# Mutating an antibody against a Pseudomonas DUF2790 protein

A loop tyrosine, ringed by antibody side chains in the starting model, is the landmark of this site on a Pseudomonas DUF2790 domain-containing protein. The binder is an antibody Fv.

Target: MAIVAALPAAADELPVEHYSYSMPLDIARVVSMESIPNVCRVVPLHMLYEDSKGQRHLLEYEVMGSGCVD

Starting design: VH: QVQLVQSGGEVKKPGASVKVSCKASGYTFSYYDISWVRQAPGQGLEWMGWIIPKEDITKYAQKVQGRVSMTIDTHTSTANMELRSLRSDDTAVYYCAKLSAGYLRFLGGYGMSVWGQGTTVTVSS VL: DVVMTQSPLSLPVTLGQPASISCRSSQSLRNVLGINPLSWFQQRPGQSPRRLIYKASNRASGVPDRFSGSGSGTDFTLKISRVEAEDVGVYYCMQNLHEPLTFGGGTKVEIK

A model of the two together, with the target as the first chain:
């Protein structure tokens, strides 16, 4: 099961935090995530989440698009 | 065609070191993590560690921590694993395997889609 | 570390009959998207492991449709609807959500 949603307009006001392997991540609730496009390349996607203190974060990370096997 | 080709088998004495190479082809090497897995004779699969080329990060299984080094050479698309201070219980087939692109701690990975042919390391006195 | 427990350890089956292998994890494998990074591998005698299933239920490319995966959270199953001679080997589950990566102990499938 995948969550497929466009980001809310309010996410445009948050600074973009760029994922790195070592960054501390306190993900208590996923508010929304961008859908994975059907392409065969690495693409940036965004997730809007709330931490355990109720604060919202806009996270950018890279994924391989769904147009490739694996 | 995605391929991982490993170096040939080796026979070593206890206390020695071994270096196993894993040459990748058919994909963008730096986009995918490489994991090392070993299998002692008649036993199951044991994860040894991985390297995340994009982040230049390595993680090692606790059992081999301090004795193992994993490196990459992006010019030759080659991953290397060195295991030092060999013991007889290090006798195993050693595999490299390609993981999912861009490992993300909060999502996890989706398996080892391509495996090398294996490298047999025998440690005997 | 997440413990992956497979059962049975040995599974003798008659050709053409179904086979079912269980894998249970000590922690939930459901990620923030509701997806389970749980893979199944087949290792035929003398060969490298081959991926059969990823994301608990997705068949890898080139894997026959007699193989299916199911389950979520902590309980997972690999099924072979009609066992063929080429299906002899050891089957492993693996989780790749929690560090470190961990494998099940394996299930040996053999023809009786």

However believable they look, all structures and binding effects here are computed, not measured. Each round mutates the template, the best design so far. Antibody residues are marked heavy or light and numbered sequentially along each chain; unmarked residues belong to the target.

## Round 1: heavy Arg105→Asn, heavy Phe106→Tyr

In CDR-H3, heavy Arg105 hydrogen-bonds to Tyr19, Tyr21 and Met23, while heavy Phe106 occupies a hydrophobic patch including Ile27, Met47, Leu59 and Tyr61. What do asparagine and tyrosine do here?

Prediction: The pair ranks far worse. No reliable pose emerges, so contacts cannot explain why.

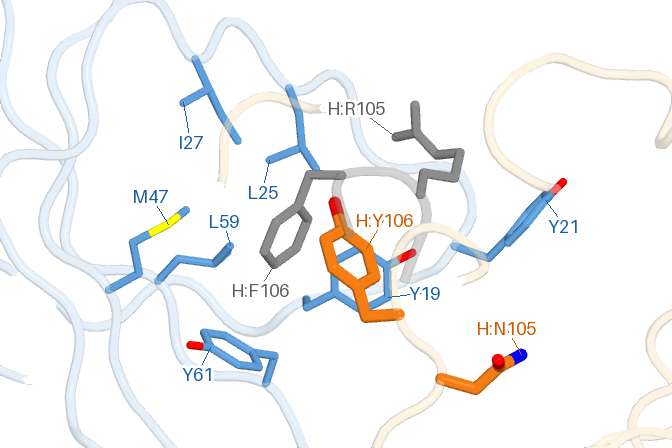
Heavy Arg105→Asn and Phe106→Tyr overlaid on the earlier pose near Tyr19, Tyr21 and Tyr61, with old side chains gray, new ones orange and target residues blue. Only one of the repeated predictions is pictured each time, with dashes for its possible hydrogen bonds; only those that persist from model to model count as bonds in the text.

## Round 2: heavy Glu55→Lys, heavy Ser113→Lys

Heavy Glu55 in CDR-H2 rests against Tyr21, and heavy Ser113 in CDR-H3 grazes Asp70. What if both become lysine?

Prediction: Predicted binding is weaker. Heavy Lys113 forms a salt bridge with Asp70, but heavy Lys55 leaves Tyr21 and heavy Arg105 loses its bonds to Tyr21 and Met23. These losses probably outweigh the bridge.

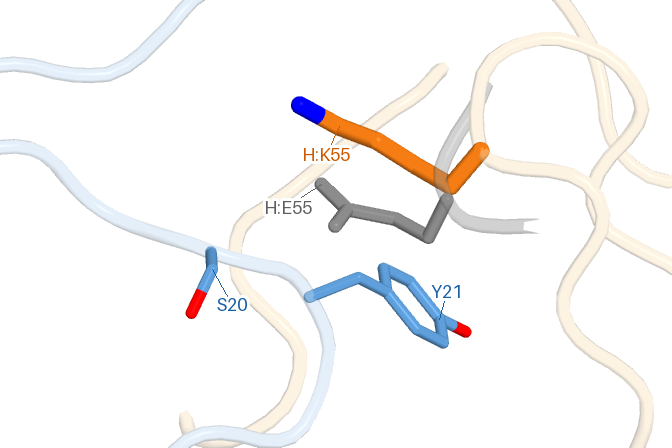
Heavy Glu55→Lys with Ser20 and Tyr21.

## Round 3: heavy Gly102→Asp, light Val32→Ile

Heavy Gly102 in CDR-H3 brushes Glu62, and light Val32 in CDR-L1 meets Val30. How do aspartate and isoleucine fare?

Prediction: They score below the template. Light Ile32 adds contact with Ile27, but heavy Asp102 finds no steady partner and heavy Tyr103 loses Tyr21. Repulsion between the aspartate and Glu62 may contribute.

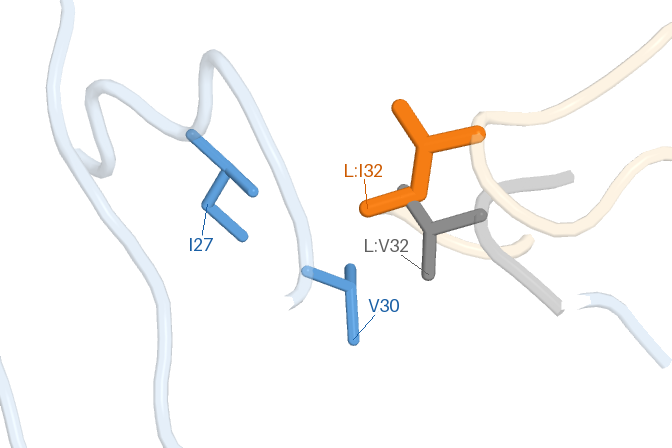
Light Val32→Ile with Ile27 and Val30.

## Round 4: heavy Leu99→Tyr, heavy Leu104→Phe

Heavy Leu99 has no lasting target contact, while heavy Leu104 lies against Tyr19 and Tyr61. What do aromatic rings bring to these CDR-H3 positions?

Prediction: Predicted binding is much weaker, with no dependable pose. Crowding by either ring is possible, but only a guess.

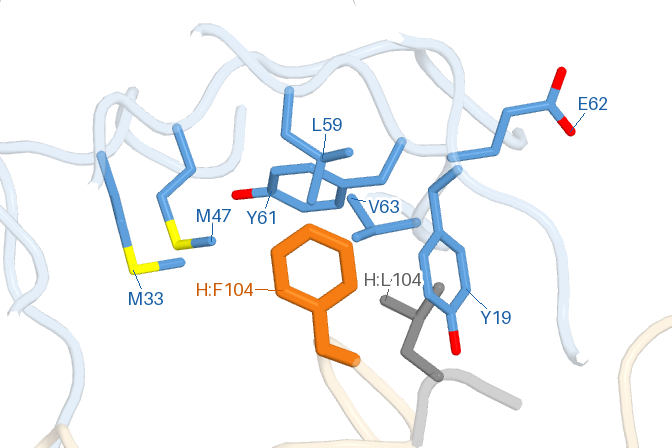
Heavy Leu104→Phe with Tyr19, Tyr61 and Val63.

## Round 5: heavy Gly102→Phe

Heavy Gly102 only skims Glu62. What happens when it becomes phenylalanine?

Prediction: The mutant ranks better and becomes the template. The ring settles against Val42, plausibly covering hydrophobic surface that glycine cannot reach. Heavy Glu55 also gains a hydrogen bond to the Tyr21 backbone.

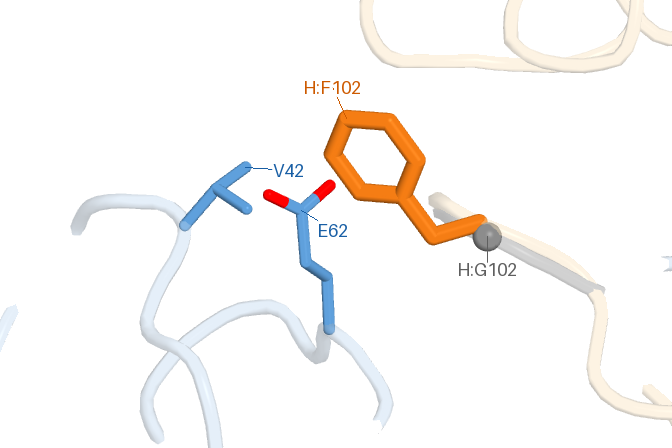
Heavy Gly102→Phe with Val42 and Glu62.

## Round 6: heavy Tyr31→Asp, heavy Arg105→Lys

Heavy Tyr31 in CDR-H1 touches Val42 and Met64, and heavy Arg105 holds the Tyr21 loop. How do aspartate and lysine compare?

Prediction: The pair is predicted to be beneficial and is kept. Heavy Asp31 touches the same residues, and heavy Lys105 preserves the hydrogen bonds, though not the packing against Tyr21. The contacts leave the gain unexplained.

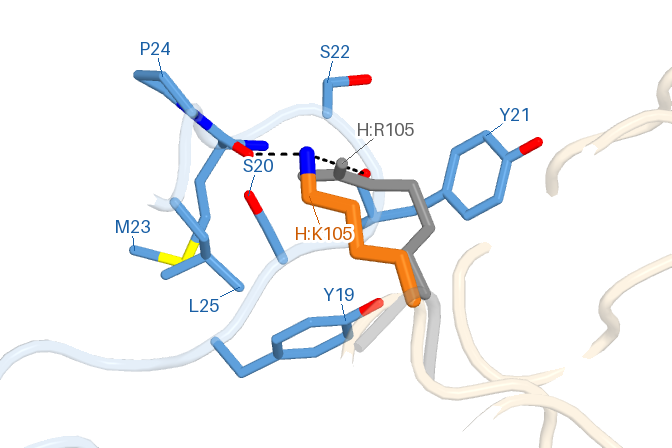
Heavy Arg105→Lys with Tyr19, Tyr21 and Met23.

## Round 7: heavy Ile57→Val, heavy Phe106→Tyr

Heavy Ile57 in CDR-H2 flanks Tyr21, and heavy Phe106 sits in the hydrophobic patch. What follows from trimming one and adding a hydroxyl to the other?

Prediction: This variant ranks worse. Heavy Val57 still reaches Tyr21. Heavy Tyr106 bonds to the Met23 and Leu25 backbones but leaves Met47, Leu59 and Tyr61, apparently a poor trade.

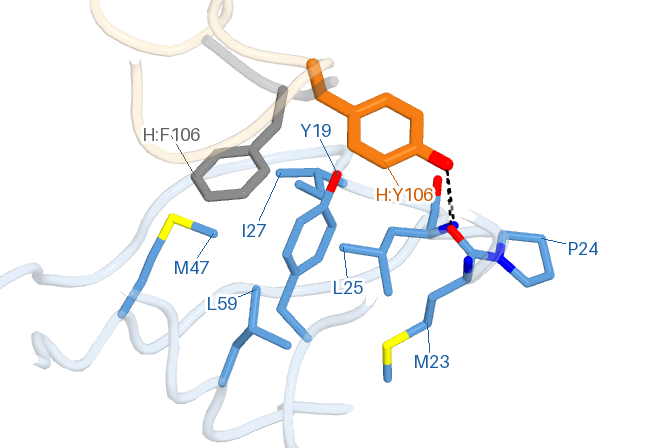
Heavy Phe106→Tyr with Met23, Leu25 and Met47.

## Round 8: heavy Phe106→Tyr

Heavy Phe106 spans the patch from Tyr19 to Tyr61. What does tyrosine do on its own?

Prediction: It is predicted to be deleterious. Heavy Tyr106 bonds to the Leu25 backbone and packs only against Leu25 and Ile27. Satisfying the hydroxyl probably draws the ring out of its hydrophobic seat.

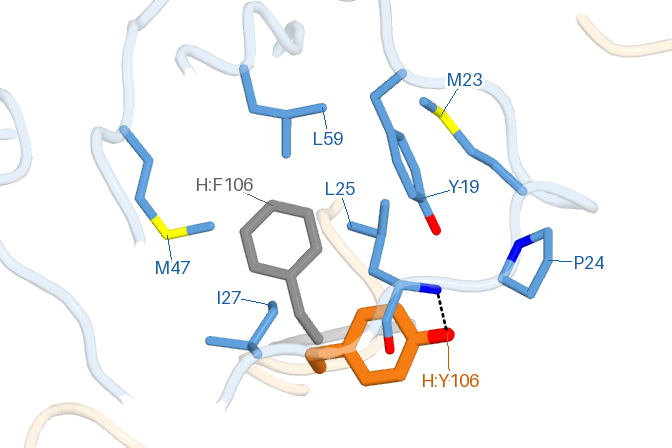
Heavy Phe106→Tyr with Leu25, Ile27 and Leu59.

## Round 9: heavy Leu107→Ser

Heavy Leu107 in CDR-H3 makes only glancing contact with Met33. What is the effect of a small, polar serine?

Prediction: The design scores far below the template. Heavy Ser107 has no steady partner, the pose shifts, and heavy Leu104 loses Tyr19 and Tyr61. The leucine may support the loop's shape despite touching little of the target.

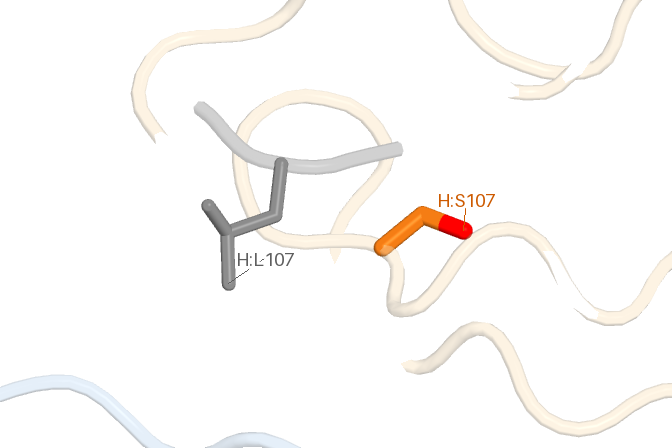
Heavy Leu107→Ser, with the old binder laid onto the new pose.

## Round 10: heavy Ser113→Ala

Heavy Ser113 just reaches Asp70. Does removing its hydroxyl matter?

Prediction: The mutation is predicted to be neutral, and the template stays. Alanine grazes Asp70 too, suggesting that the hydroxyl contributes little.

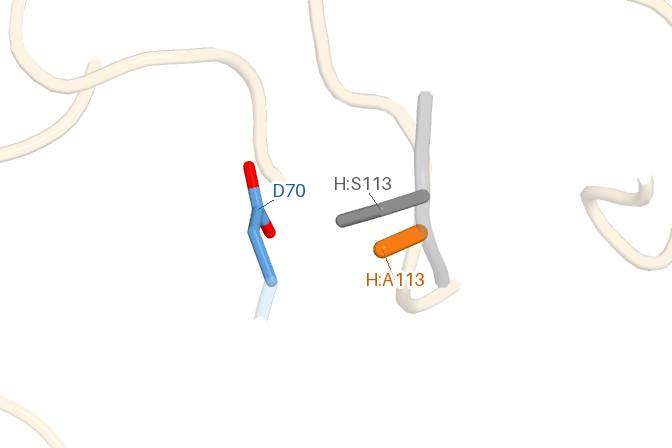
Heavy Ser113→Ala with Asp70.

## Round 11: heavy Lys54→Arg, light Ile35→Thr

Heavy Lys54 in CDR-H2 now lightly touches Glu62, while light Ile35 in CDR-L1 has no steady target contact. What do arginine and threonine change?

Prediction: Predicted binding is stronger, and both carry forward. Heavy Arg54 forms a salt bridge with Glu62 and leans on Val42, while light Thr35 remains uninvolved. Arginine's reach is the likelier cause, though neither mutation is tested alone.

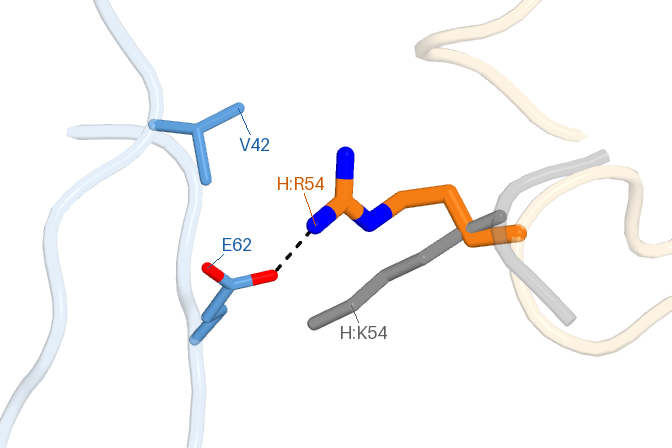
Heavy Lys54→Arg with Val42 and Glu62.

## Round 12: heavy Tyr32→Met, heavy Tyr110→Val

Heavy Tyr32 in CDR-H1 covers Met64, and heavy Tyr110 in CDR-H3 covers Val69. How do methionine and valine perform instead?

Prediction: Together they rank worse. Neither keeps steady target contact, and heavy Ser100 also loses its packing against Val69. The broad rings probably span gaps that these replacements cannot.

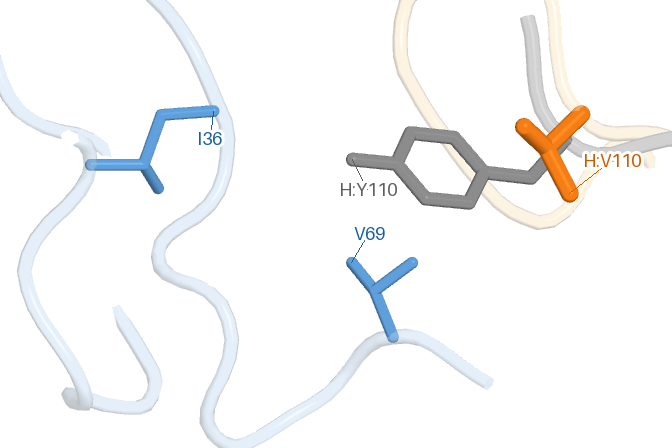
Heavy Tyr110→Val with Ile36 and Val69.

## Round 13: heavy Lys59→Trp

Heavy Lys59 in CDR-H2 lies alongside Tyr21. What does tryptophan do there?

Prediction: Predicted binding is about the same, so lysine stays. Tryptophan also meets Tyr21, and its larger surface seems to offer no net advantage.

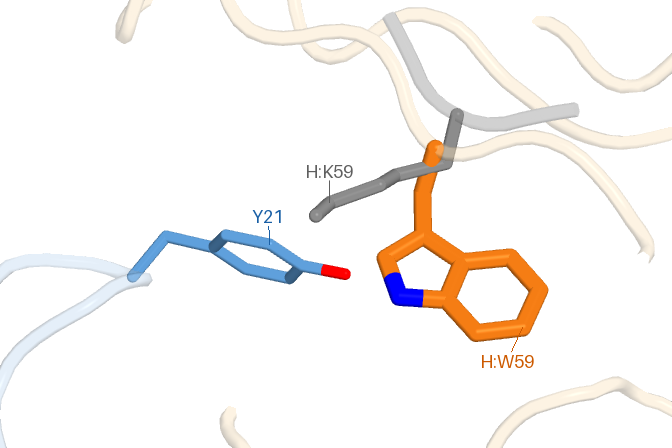
Heavy Lys59→Trp with Tyr21.

## Round 14: heavy Phe102→Asn, heavy Lys105→Arg

Heavy Phe102 now contacts Val42, Glu62 and Val63, while heavy Lys105 bonds to the Tyr21 loop. What comes of introducing asparagine and restoring arginine?

Prediction: The pair scores above the template and replaces it. Heavy Asn102 hydrogen-bonds to the Glu62 and Met64 backbones and still touches Val63. Heavy Arg105 keeps the loop bonds and adds contact with Leu25. An amide, both donor and acceptor, plausibly suits exposed strand backbone, but either mutation could supply the gain.

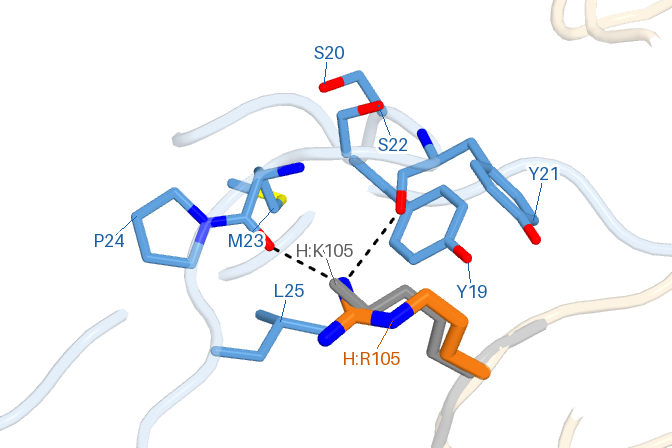
Heavy Lys105→Arg with Tyr21, Met23 and Leu25.

## Round 15: heavy Tyr103→Phe

Heavy Tyr103 in CDR-H3 presses against Tyr21. What happens without its hydroxyl?

Prediction: The mutation is predicted to be strongly deleterious. The ring moves to Val42, Glu62 and Val63, while light Arg51 and light Tyr54 lose Val69. The hydroxyl may help orient the ring, although the contacts show no target hydrogen bond for it.

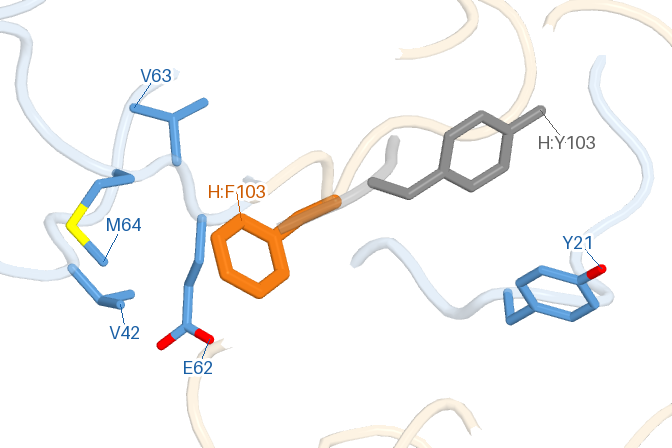
Heavy Tyr103→Phe with Tyr21, Val42, Glu62 and Val63.

## Round 16: heavy Ile57→Leu, light Leu33→Lys

Heavy Ile57 borders Tyr21, and light Leu33 in CDR-L1 rests on Met33. How do leucine and lysine fare in their places?

Prediction: They rank far worse. Both contacts vanish and the pose shifts. A charge probably suits Met33 poorly, though altered branching beside Tyr21 could also matter.

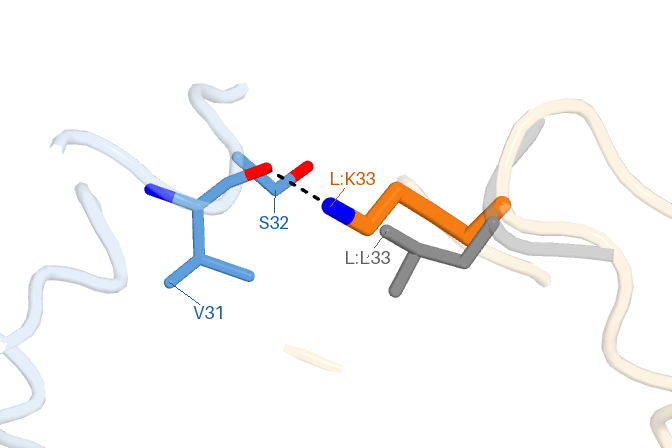
Light Leu33→Lys with target Val31 and Ser32, the old binder laid onto the new pose.

## Round 17: heavy Tyr103→Arg, heavy Arg105→Leu

Heavy Tyr103 touches Tyr21, and heavy Arg105 bonds to Tyr19, Tyr21 and Met23. What if they become arginine and leucine?

Prediction: Predicted binding is far weaker. Heavy Arg103 finds no steady partner, heavy Leu105 keeps only the backbone bond to Tyr19, and heavy Glu55 loses its packing on the loop. Leucine's side chain cannot donate hydrogen bonds, which may compound the loss of the ring.

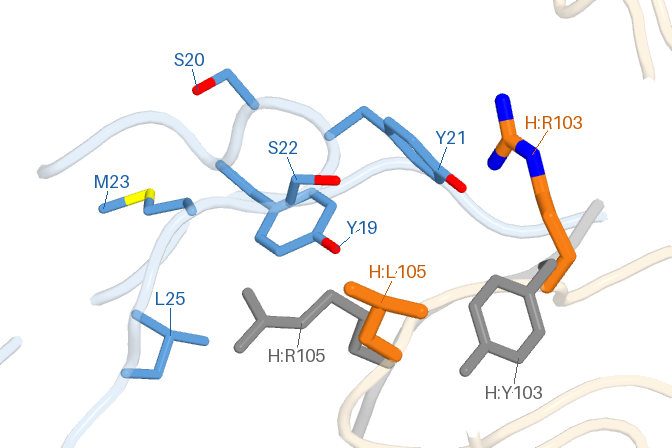
Heavy Tyr103→Arg and Arg105→Leu with Tyr19, Tyr21 and Met23.

## The final design

The round 14 design is the best overall and ranks far better than the start. It carries heavy Tyr31→Asp, heavy Lys54→Arg, heavy Gly102→Asn and light Ile35→Thr, and its interface is modelled with confidence.

Final design: VH: QVQLVQSGGEVKKPGASVKVSCKASGYTFSDYDISWVRQAPGQGLEWMGWIIPREDITKYAQKVQGRVSMTIDTHTSTANMELRSLRSDDTAVYYCAKLSANYLRFLGGYGMSVWGQGTTVTVSS VL: DVVMTQSPLSLPVTLGQPASISCRSSQSLRNVLGTNPLSWFQQRPGQSPRRLIYKASNRASGVPDRFSGSGSGTDFTLKISRVEAEDVGVYYCMQNLHEPLTFGGGTKVEIK

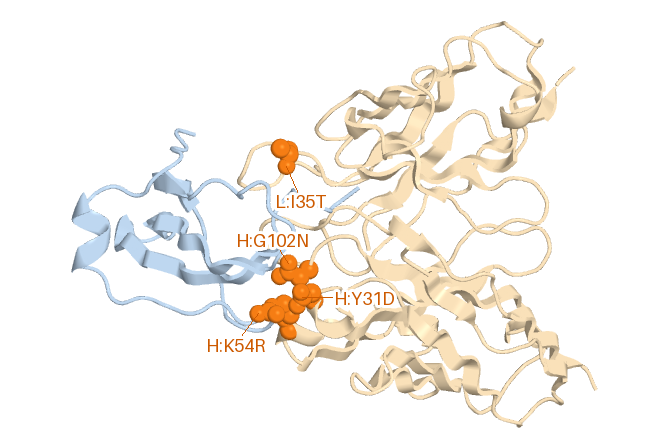
The final complex, target pale blue and binder pale orange, with side chains that differ from the start as orange spheres.

## What does this target want from a binder?

The predictions favor a CDR-H3 that offers hydrophobic side chains to the patch around Met33, Met47, Leu59 and Tyr61: heavy Leu104, heavy Phe106 and heavy Leu107, with light Leu33 alongside. At the Tyr21 loop they favor heavy Tyr103, heavy Glu55 and a long, positive hydrogen-bond donor, arginine or lysine, at heavy 105.

Near Glu62, the best-ranked design pairs heavy Arg54 with an uncharged amide at heavy 102, where phenylalanine also scores above glycine. Tyrosines at heavy 32 and 110 cover Met64 and Val69. Heavy 59 tolerates tryptophan, and heavy 113 tolerates alanine.

The clearest predicted penalties come from adding a hydroxyl to heavy Phe106, removing one from heavy Tyr103, or shrinking heavy Leu107 to serine. Paired mutations also argue, less directly, against an acid beside Glu62, a charge facing Met33, or a new salt bridge that comes with a loosened Tyr21 loop.